# Designing a minibinder for dephospho-CoA kinase

The target was dephospho-CoA kinase from Ezakiella, possibly a single domain of it.

Target sequence: MKPKKIVITGKIGSGKSSFINILKDKGQFELRSADDDAKEIISNNINEIQEITNRICGEGINYREVFFKNKELKREIEDLVYHKLYNFYASIESDKDIFFEIPLYFESIEIANKCGFIPDEVIYINVNKDIRYKRLKDSRKMTDQDIIDRDKYFVSDEFARENAHTIIDNNESLERFQERIIEYLDKKYKILN

Starting binder sequence: NEPFPSFLSIDGLIYALFYGLLESDLSDEQIRRIFENAREFLGPADARELDRAFEEVMEARRR

Computed backbone of the complex, before any changes:
Amino acid sequence: MKPKKIVITGKIGSGKSSFINILKDKGQFELRSADDDAKEIISNNINEIQEITNRICGEGINYREVFFKNKELKREIEDLVYHKLYNFYASIESDKDIFFEIPLYFESIEIANKCGFIPDEVIYINVNKDIRYKRLKDSRKMTDQDIIDRDKYFVSDEFARENAHTIIDNNESLERFQERIIEYLDKKYKILN
Amino acid sequence: NEPFPSFLSIDGLIYALFYGLLESDLSDEQIRRIFENAREFLGPADARELDRAFEEVMEARRR
């Protein structure tokens, strides 16, 4: 009856893009990418970001030059972006169910809650560490250390599985993963042809 | 910072930080400096993605 807001989350290499592609093919859902929406937020808030940069790093210094160097600046810009992101997501009205791809949802959930973004469902894409590492090494030429460095930012699989509403495993073939996604959609949503 | 998230994913971060550089009024030297500064703080896989983005921007601007 009322359109739902659904979060898809999972670690790097878990298969979120495959899920999003199936949703695109159905054509009946609104899709949001947190990465893409963050880009728009930064683009629309350059003056505020530059003001923060001036305060922390000195007048006239472009935030792009110092973002990776200054931990306080990075934190402040990220905080601004997450607050604007979740305020936006909480305010969206749609006549369609909306799927939000948010890789770091559990890691940012306190901001989401403060902004009033309370999704109807959180889907965790669950993949064993060894399988995910192999996929990332094969597809992106990442080293073990590259993946370890990025994994530091994610909650544990155990925490995510205990706190997600739905868990979809991606430990087998791509075809089996796609079948699980279709089964989930058929069970939970009226798929219109 | 840890466990509080950094920007969502490195691909998204690269796009968000460097969006609009093609049409900017920054000099080629300023753009190069921005990419070099960022590169110093990235691991090998992320640096490769950044280097690819840099090459695309500079190639487009040579026209």

All structures and binding outcomes here were predicted by computer, and none was measured experimentally.

## Contacts of the N-terminal loop and helices 1 and 3

Once P3V, L8W and L17K were made, the binder was predicted to grip the target more loosely than the parent sequence did. Binder P3 had grazed target Y153, L8 had rested on target Y82, and L17, in helix 1, had lain against target Y63, F67 and F68. The mutant had no reliable pose. A charged lysine among aromatic rings may have been costly, but so may the bulky tryptophan.

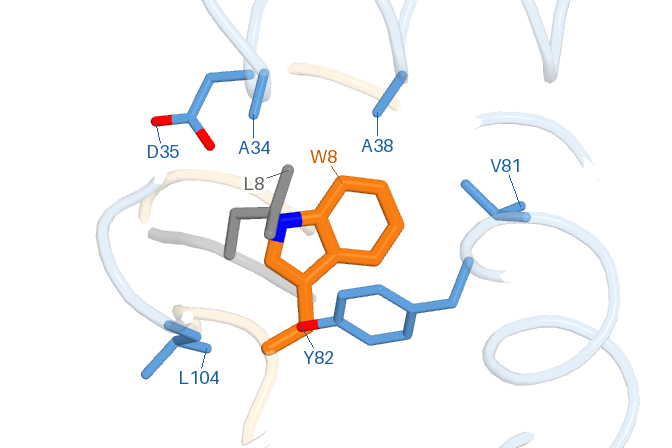
L8W near target D35, V81 and Y82, with the old side chain gray, the new one orange and target residues blue. Each close-up shows one of several predicted models, with close polar atoms joined by dashes; only those that persist from model to model count as bonds in the text.

As a variant of the parent sequence, S9R with D46E was a weaker predicted binder. Binder S9, in the loop, had hydrogen-bonded to target D35, and D46, in helix 3, had formed a salt bridge with target R150. No dependable pose emerged. Both replacements complemented those partners in charge, so their extra length may have been the difficulty.

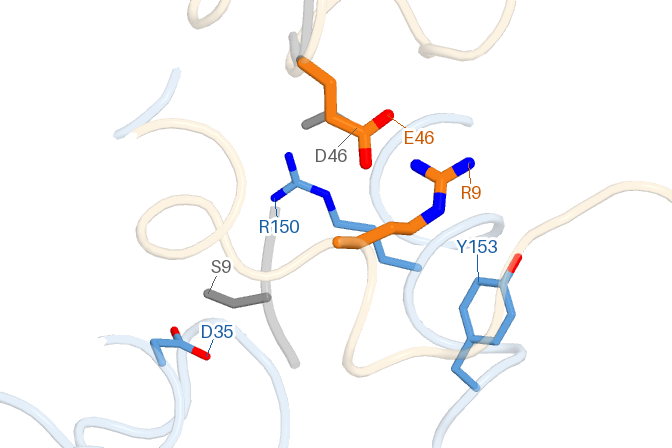
S9R and D46E, laid onto the earlier design's pose, with target D35, R150 and Y153.

What L17Y did was reduce predicted binding. The binder lost the leucine that met target Y63, F67 and F68, and could not be placed with confidence. This single change suggested that the aromatic patch did not suit a larger, rigid side chain with a polar tip at position 17.

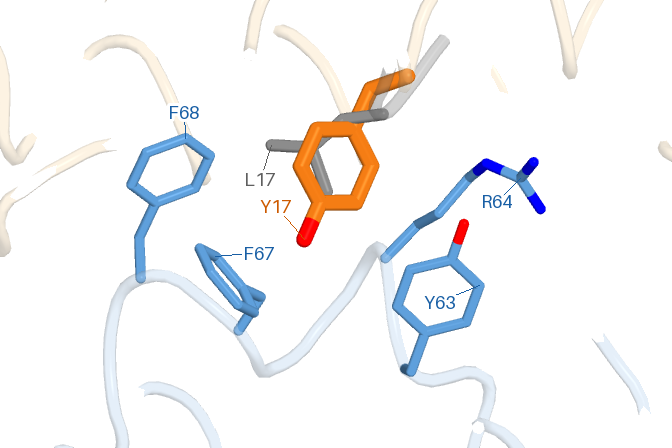
L17Y beside target Y63, R64, F67 and F68.

## The loop and helix 1 near target Y82 and F68

All told, the L8F mutant was predicted to bind the target far more strongly. Where leucine had touched target Y82, phenylalanine settled against target A38 and V81. The pose shifted, adding a salt bridge from binder D11 to target R150 and a hydrogen bond from binder N37 to target E65. The ring probably filled a hydrophobic recess better than leucine had. This mutant became the parent sequence.

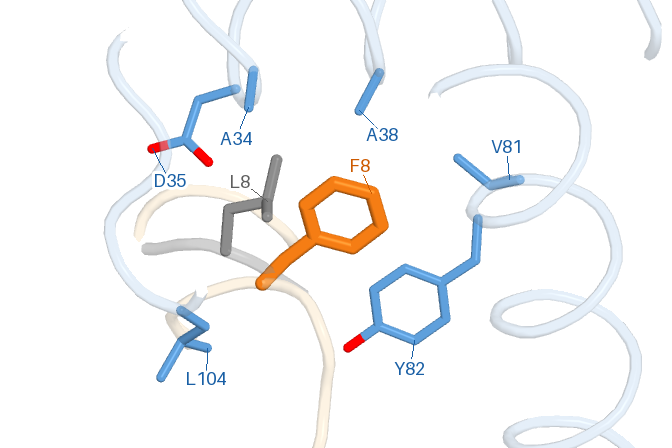
L8F among target A38, V81, Y82 and L104.

With F7L and L17I engineered into the binder, the target found it an essentially unchanged partner in the prediction. In the loop, binder L7 kept the contacts with target Y82 and S108 and added packing and a backbone hydrogen bond to E78. Binder I17 stayed on target Y63 and F67 but left I42 and F68. Gains and losses may have cancelled, and neither change was kept.

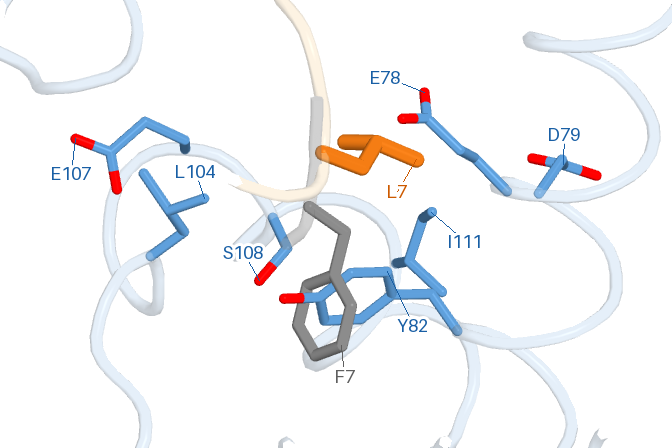
F7L with target E78, Y82, L104 and S108.

Once I10L was made, the modelled grip was looser than that of the parent sequence. Binder I10, in helix 1, had pressed against target F68 and R150, which leucine only brushed. The two side chains are isomers, so the position of the branch apparently mattered.

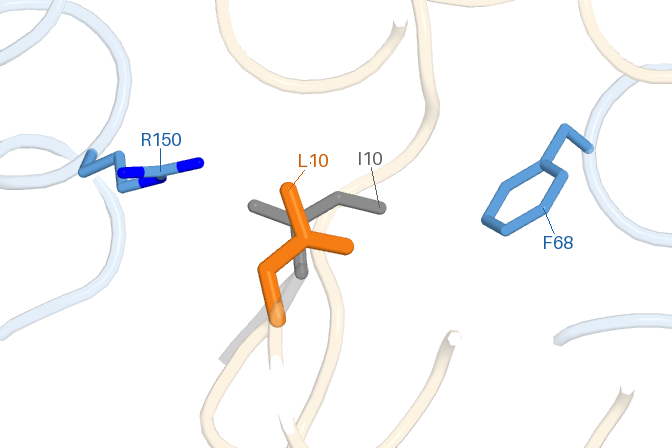
I10L with target F68 and R150.

The mutant combining F7L, A16L and L21I was a stronger predicted binder than the parent sequence. The pose moved again. In helix 1, binder A16 had touched target A38 and K39, whereas L16 reached I42, Y63 and F67 and made a backbone hydrogen bond to Y63. Binder L7 gained target E78 and L104, while loop residue I21 drew back from target R64. Better filling of the hydrophobic surface by L16 was a plausible cause, though no change was isolated. All three were carried forward.

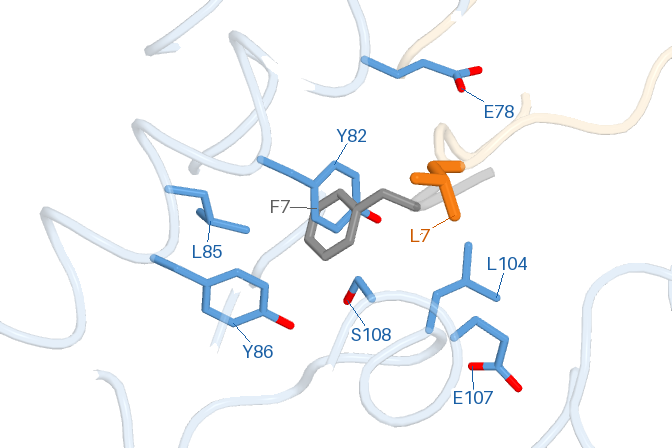
F7L beside target E78, Y82, L104 and S108.

## Helix 1 and its flanking loops

What Y15H and A47Q did together was boost predicted binding. Binder Y15, in helix 1, had leaned on target K39, I42 and S43. Histidine still packed against K39 and I42, and its ring nitrogens suited this partly polar site, where it hydrogen-bonded to S43 and the K39 backbone. Binder position 47, in helix 3, had no lasting target contact either way, so H15 was the likelier contributor. Both changes entered the parent sequence.

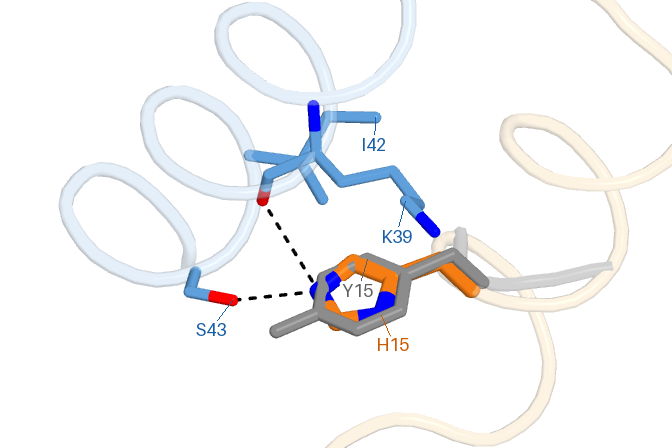
Y15H with target K39, I42 and S43.

Overall, the L16F mutant bound more weakly in the prediction. Phenylalanine kept leucine's contacts and also reached target I49 and I77. However, binder F8 lost target F67 and I77, and binder S6 lost its hydrogen bond to target E78. The larger ring seemed to compete with F8 for the same space.

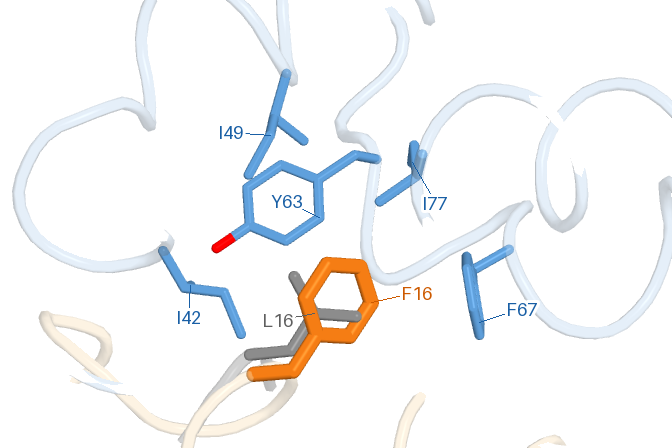
L16F among target I42, I49, Y63, F67 and I77.

When L7M and F18Y were introduced, the target was predicted to find the binder about as tight a partner as before. Binder M7, also nonpolar, preserved the backbone hydrogen bonds to target E78 and Y82 and traded L104 for S108. In helix 1, binder F18 had only skimmed target R64, and Y18 made no steady contact. The parent sequence stayed as it was.

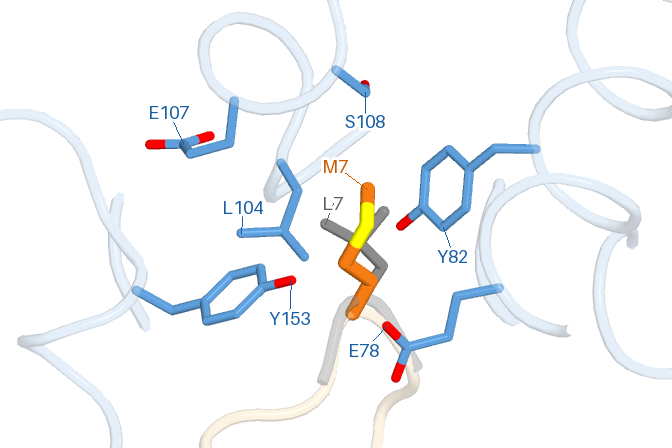
L7M near target E78, Y82, L104 and S108.

Once F8I and D11F were made, the binder's predicted grip loosened. Binder F8 had by now nestled among target F67, I77, E78, V81 and Y82, of which isoleucine kept only E78 and V81. Binder position 11, in helix 1, hardly reached target K39 with either side chain. An underfilled pocket was the likelier explanation, although the lost charge may also have mattered.

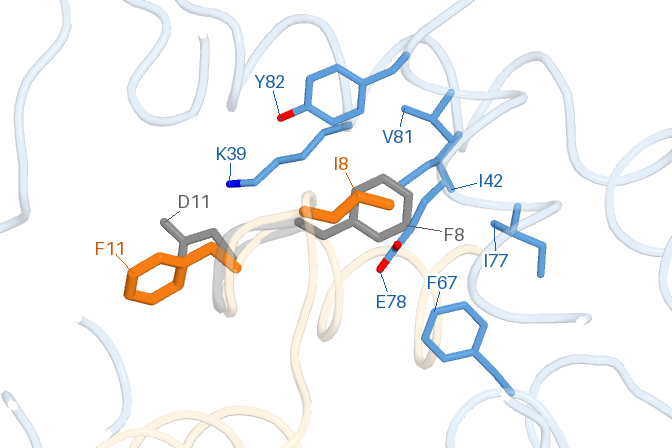
F8I and D11F with target K39, F67, I77, E78, V81 and Y82.

As a variant of the parent sequence, L16V with I21Q was a far weaker predicted binder. Binder L16 had lain against target I42, Y63 and F67, while I21 had scarcely met target R64. The mutant had no trustworthy pose. Valine, shorter and less favorable in a helix, may have left a gap, though the polar Q21 could have contributed.

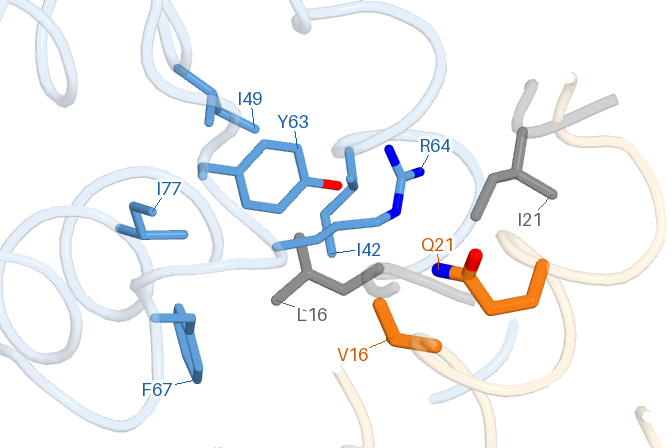
L16V and I21Q near target I42, Y63, R64 and F67.

## The N-terminal segment and its neighbors

The effect of P5H with L17V was to boost predicted binding. In the loop, binder H5 retained proline's backbone hydrogen bond to target K74 and its packing on Y153. Binder V17 kept target F68 and the backbone hydrogen bond to R64, but no longer packed against R64. In helix 2, binder N37 gained a hydrogen bond to the target E65 backbone, and F41 met target K69. A smaller residue 17 may have let that helix settle closer, but the changes were not separated. Both were carried forward.

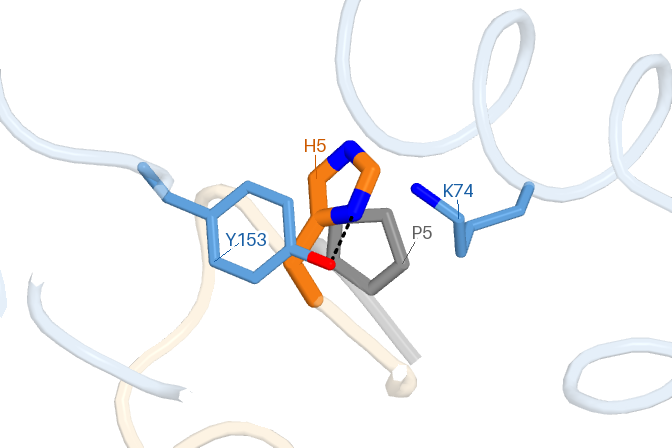
P5H beside target K74 and Y153.

All told, the mutant with P3I and D11Q was predicted to bind more weakly. Like proline, binder I3 touched target D149 and made a backbone hydrogen bond to Y153, and Q11 remained only marginally near target K39. Elsewhere, binder F8 lost target I42, and binder R33 lost its salt bridge to target E65. The local contacts did not explain the outcome.

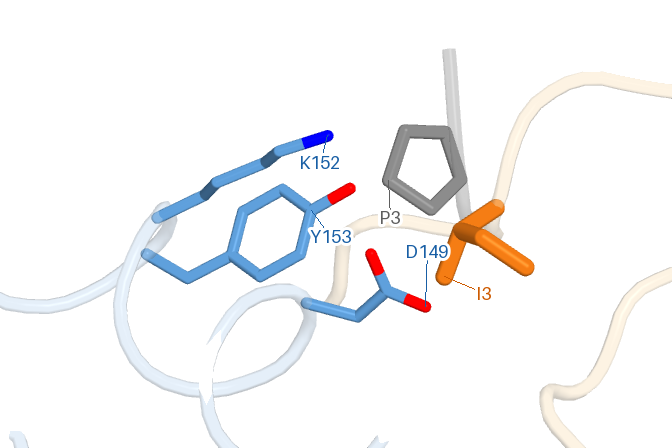
P3I with target D149, K152 and Y153.

With L7T, G12Q and L16H engineered in, the target found the binder a far looser partner in the prediction. Binder L7 had packed against target E78, Y82 and L104, and L16 against I42, Y63 and F67, while G12, in helix 1, had just brushed target K39 and I42. No credible pose remained. Polar groups on these largely hydrophobic surfaces, or crowding at position 12, could each have been responsible.

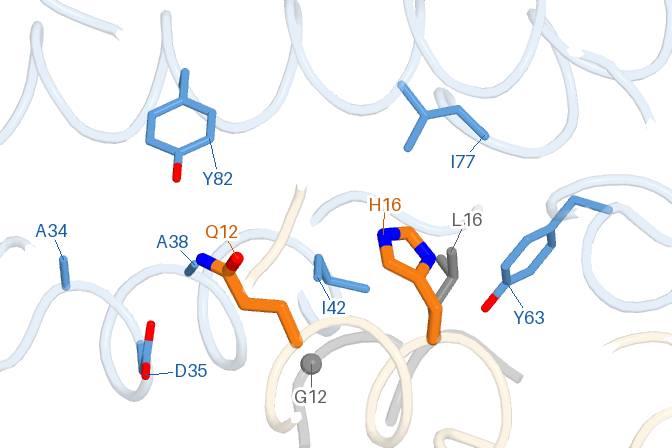
L16H and G12Q near target A38, I42, Y63, I77 and Y82.

Once L7Y was made, the binder was expected to grip more loosely than the parent sequence did. Tyrosine preserved leucine's contacts and added a hydrogen bond to the backbone of target E107, so the contacts gave no clear reason. Perhaps that bond did not repay the cost of taking the hydroxyl out of water.

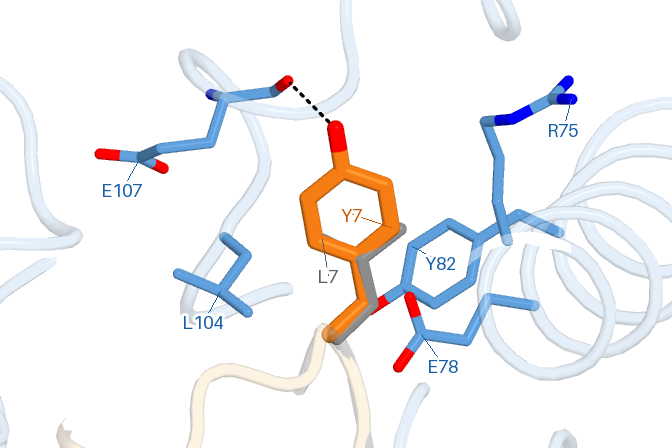
L7Y with target E78, Y82, L104 and E107.

## Contacts beyond helix 1

The mutant carrying Y19R, R33P and D46N was a far weaker predicted binder than the parent sequence. In the loop after helix 1, binder R19 kept tyrosine's contacts with target S43, I46 and R64 and added a hydrogen bond to S43. Binder P33 lost arginine's salt bridge to target E65, and neighboring I34 left E65 too. Binder N46 made only a hydrogen bond where aspartate had paired with the charge of target R150. Lost charge pairs and a proline inside helix 2 were plausible causes, which this mutant could not separate.

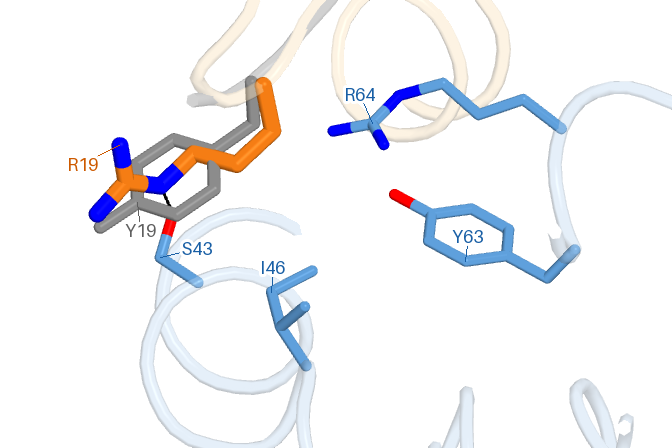
Y19R beside target S43, I46, Y63 and R64.

## The whole interface

The best design carried P5H, F7L, L8F, Y15H, A16L, L17V, L21I and A47Q. It had a confidently modelled interface and was predicted to bind far better than the starting design.

Final binder sequence: NEPFHSLFSIDGLIHLVFYGILESDLSDEQIRRIFENAREFLGPADQRELDRAFEEVMEARRR

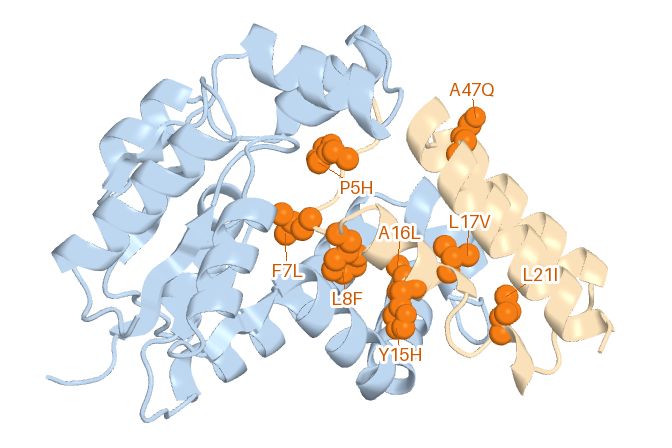
The final complex, with the target pale blue, the binder pale orange and side chains that differ from the start as orange spheres.

The predictions favored a closely fitted hydrophobic core: phenylalanine at binder position 8, against target F67, I77, V81 and Y82, and leucine at 16, against target I42, Y63 and F67. Around it they favored a nonpolar residue at binder position 7, isoleucine at 10 and a modest aliphatic side chain at 17, beside target F68. At the polar margins, the best design placed H15 by target S43, R33 by target E65 and D46 by target R150, though none of these was tested alone.

The predictions argued against tyrosine at binder position 7 or 17, leucine at 10 and phenylalanine at 16. Less directly, from combined changes, they disfavored tryptophan or isoleucine at 8, valine or histidine at 16, lysine at 17 and proline at 33. An added contact did not ensure better predicted binding, particularly when it came at the expense of binder F8.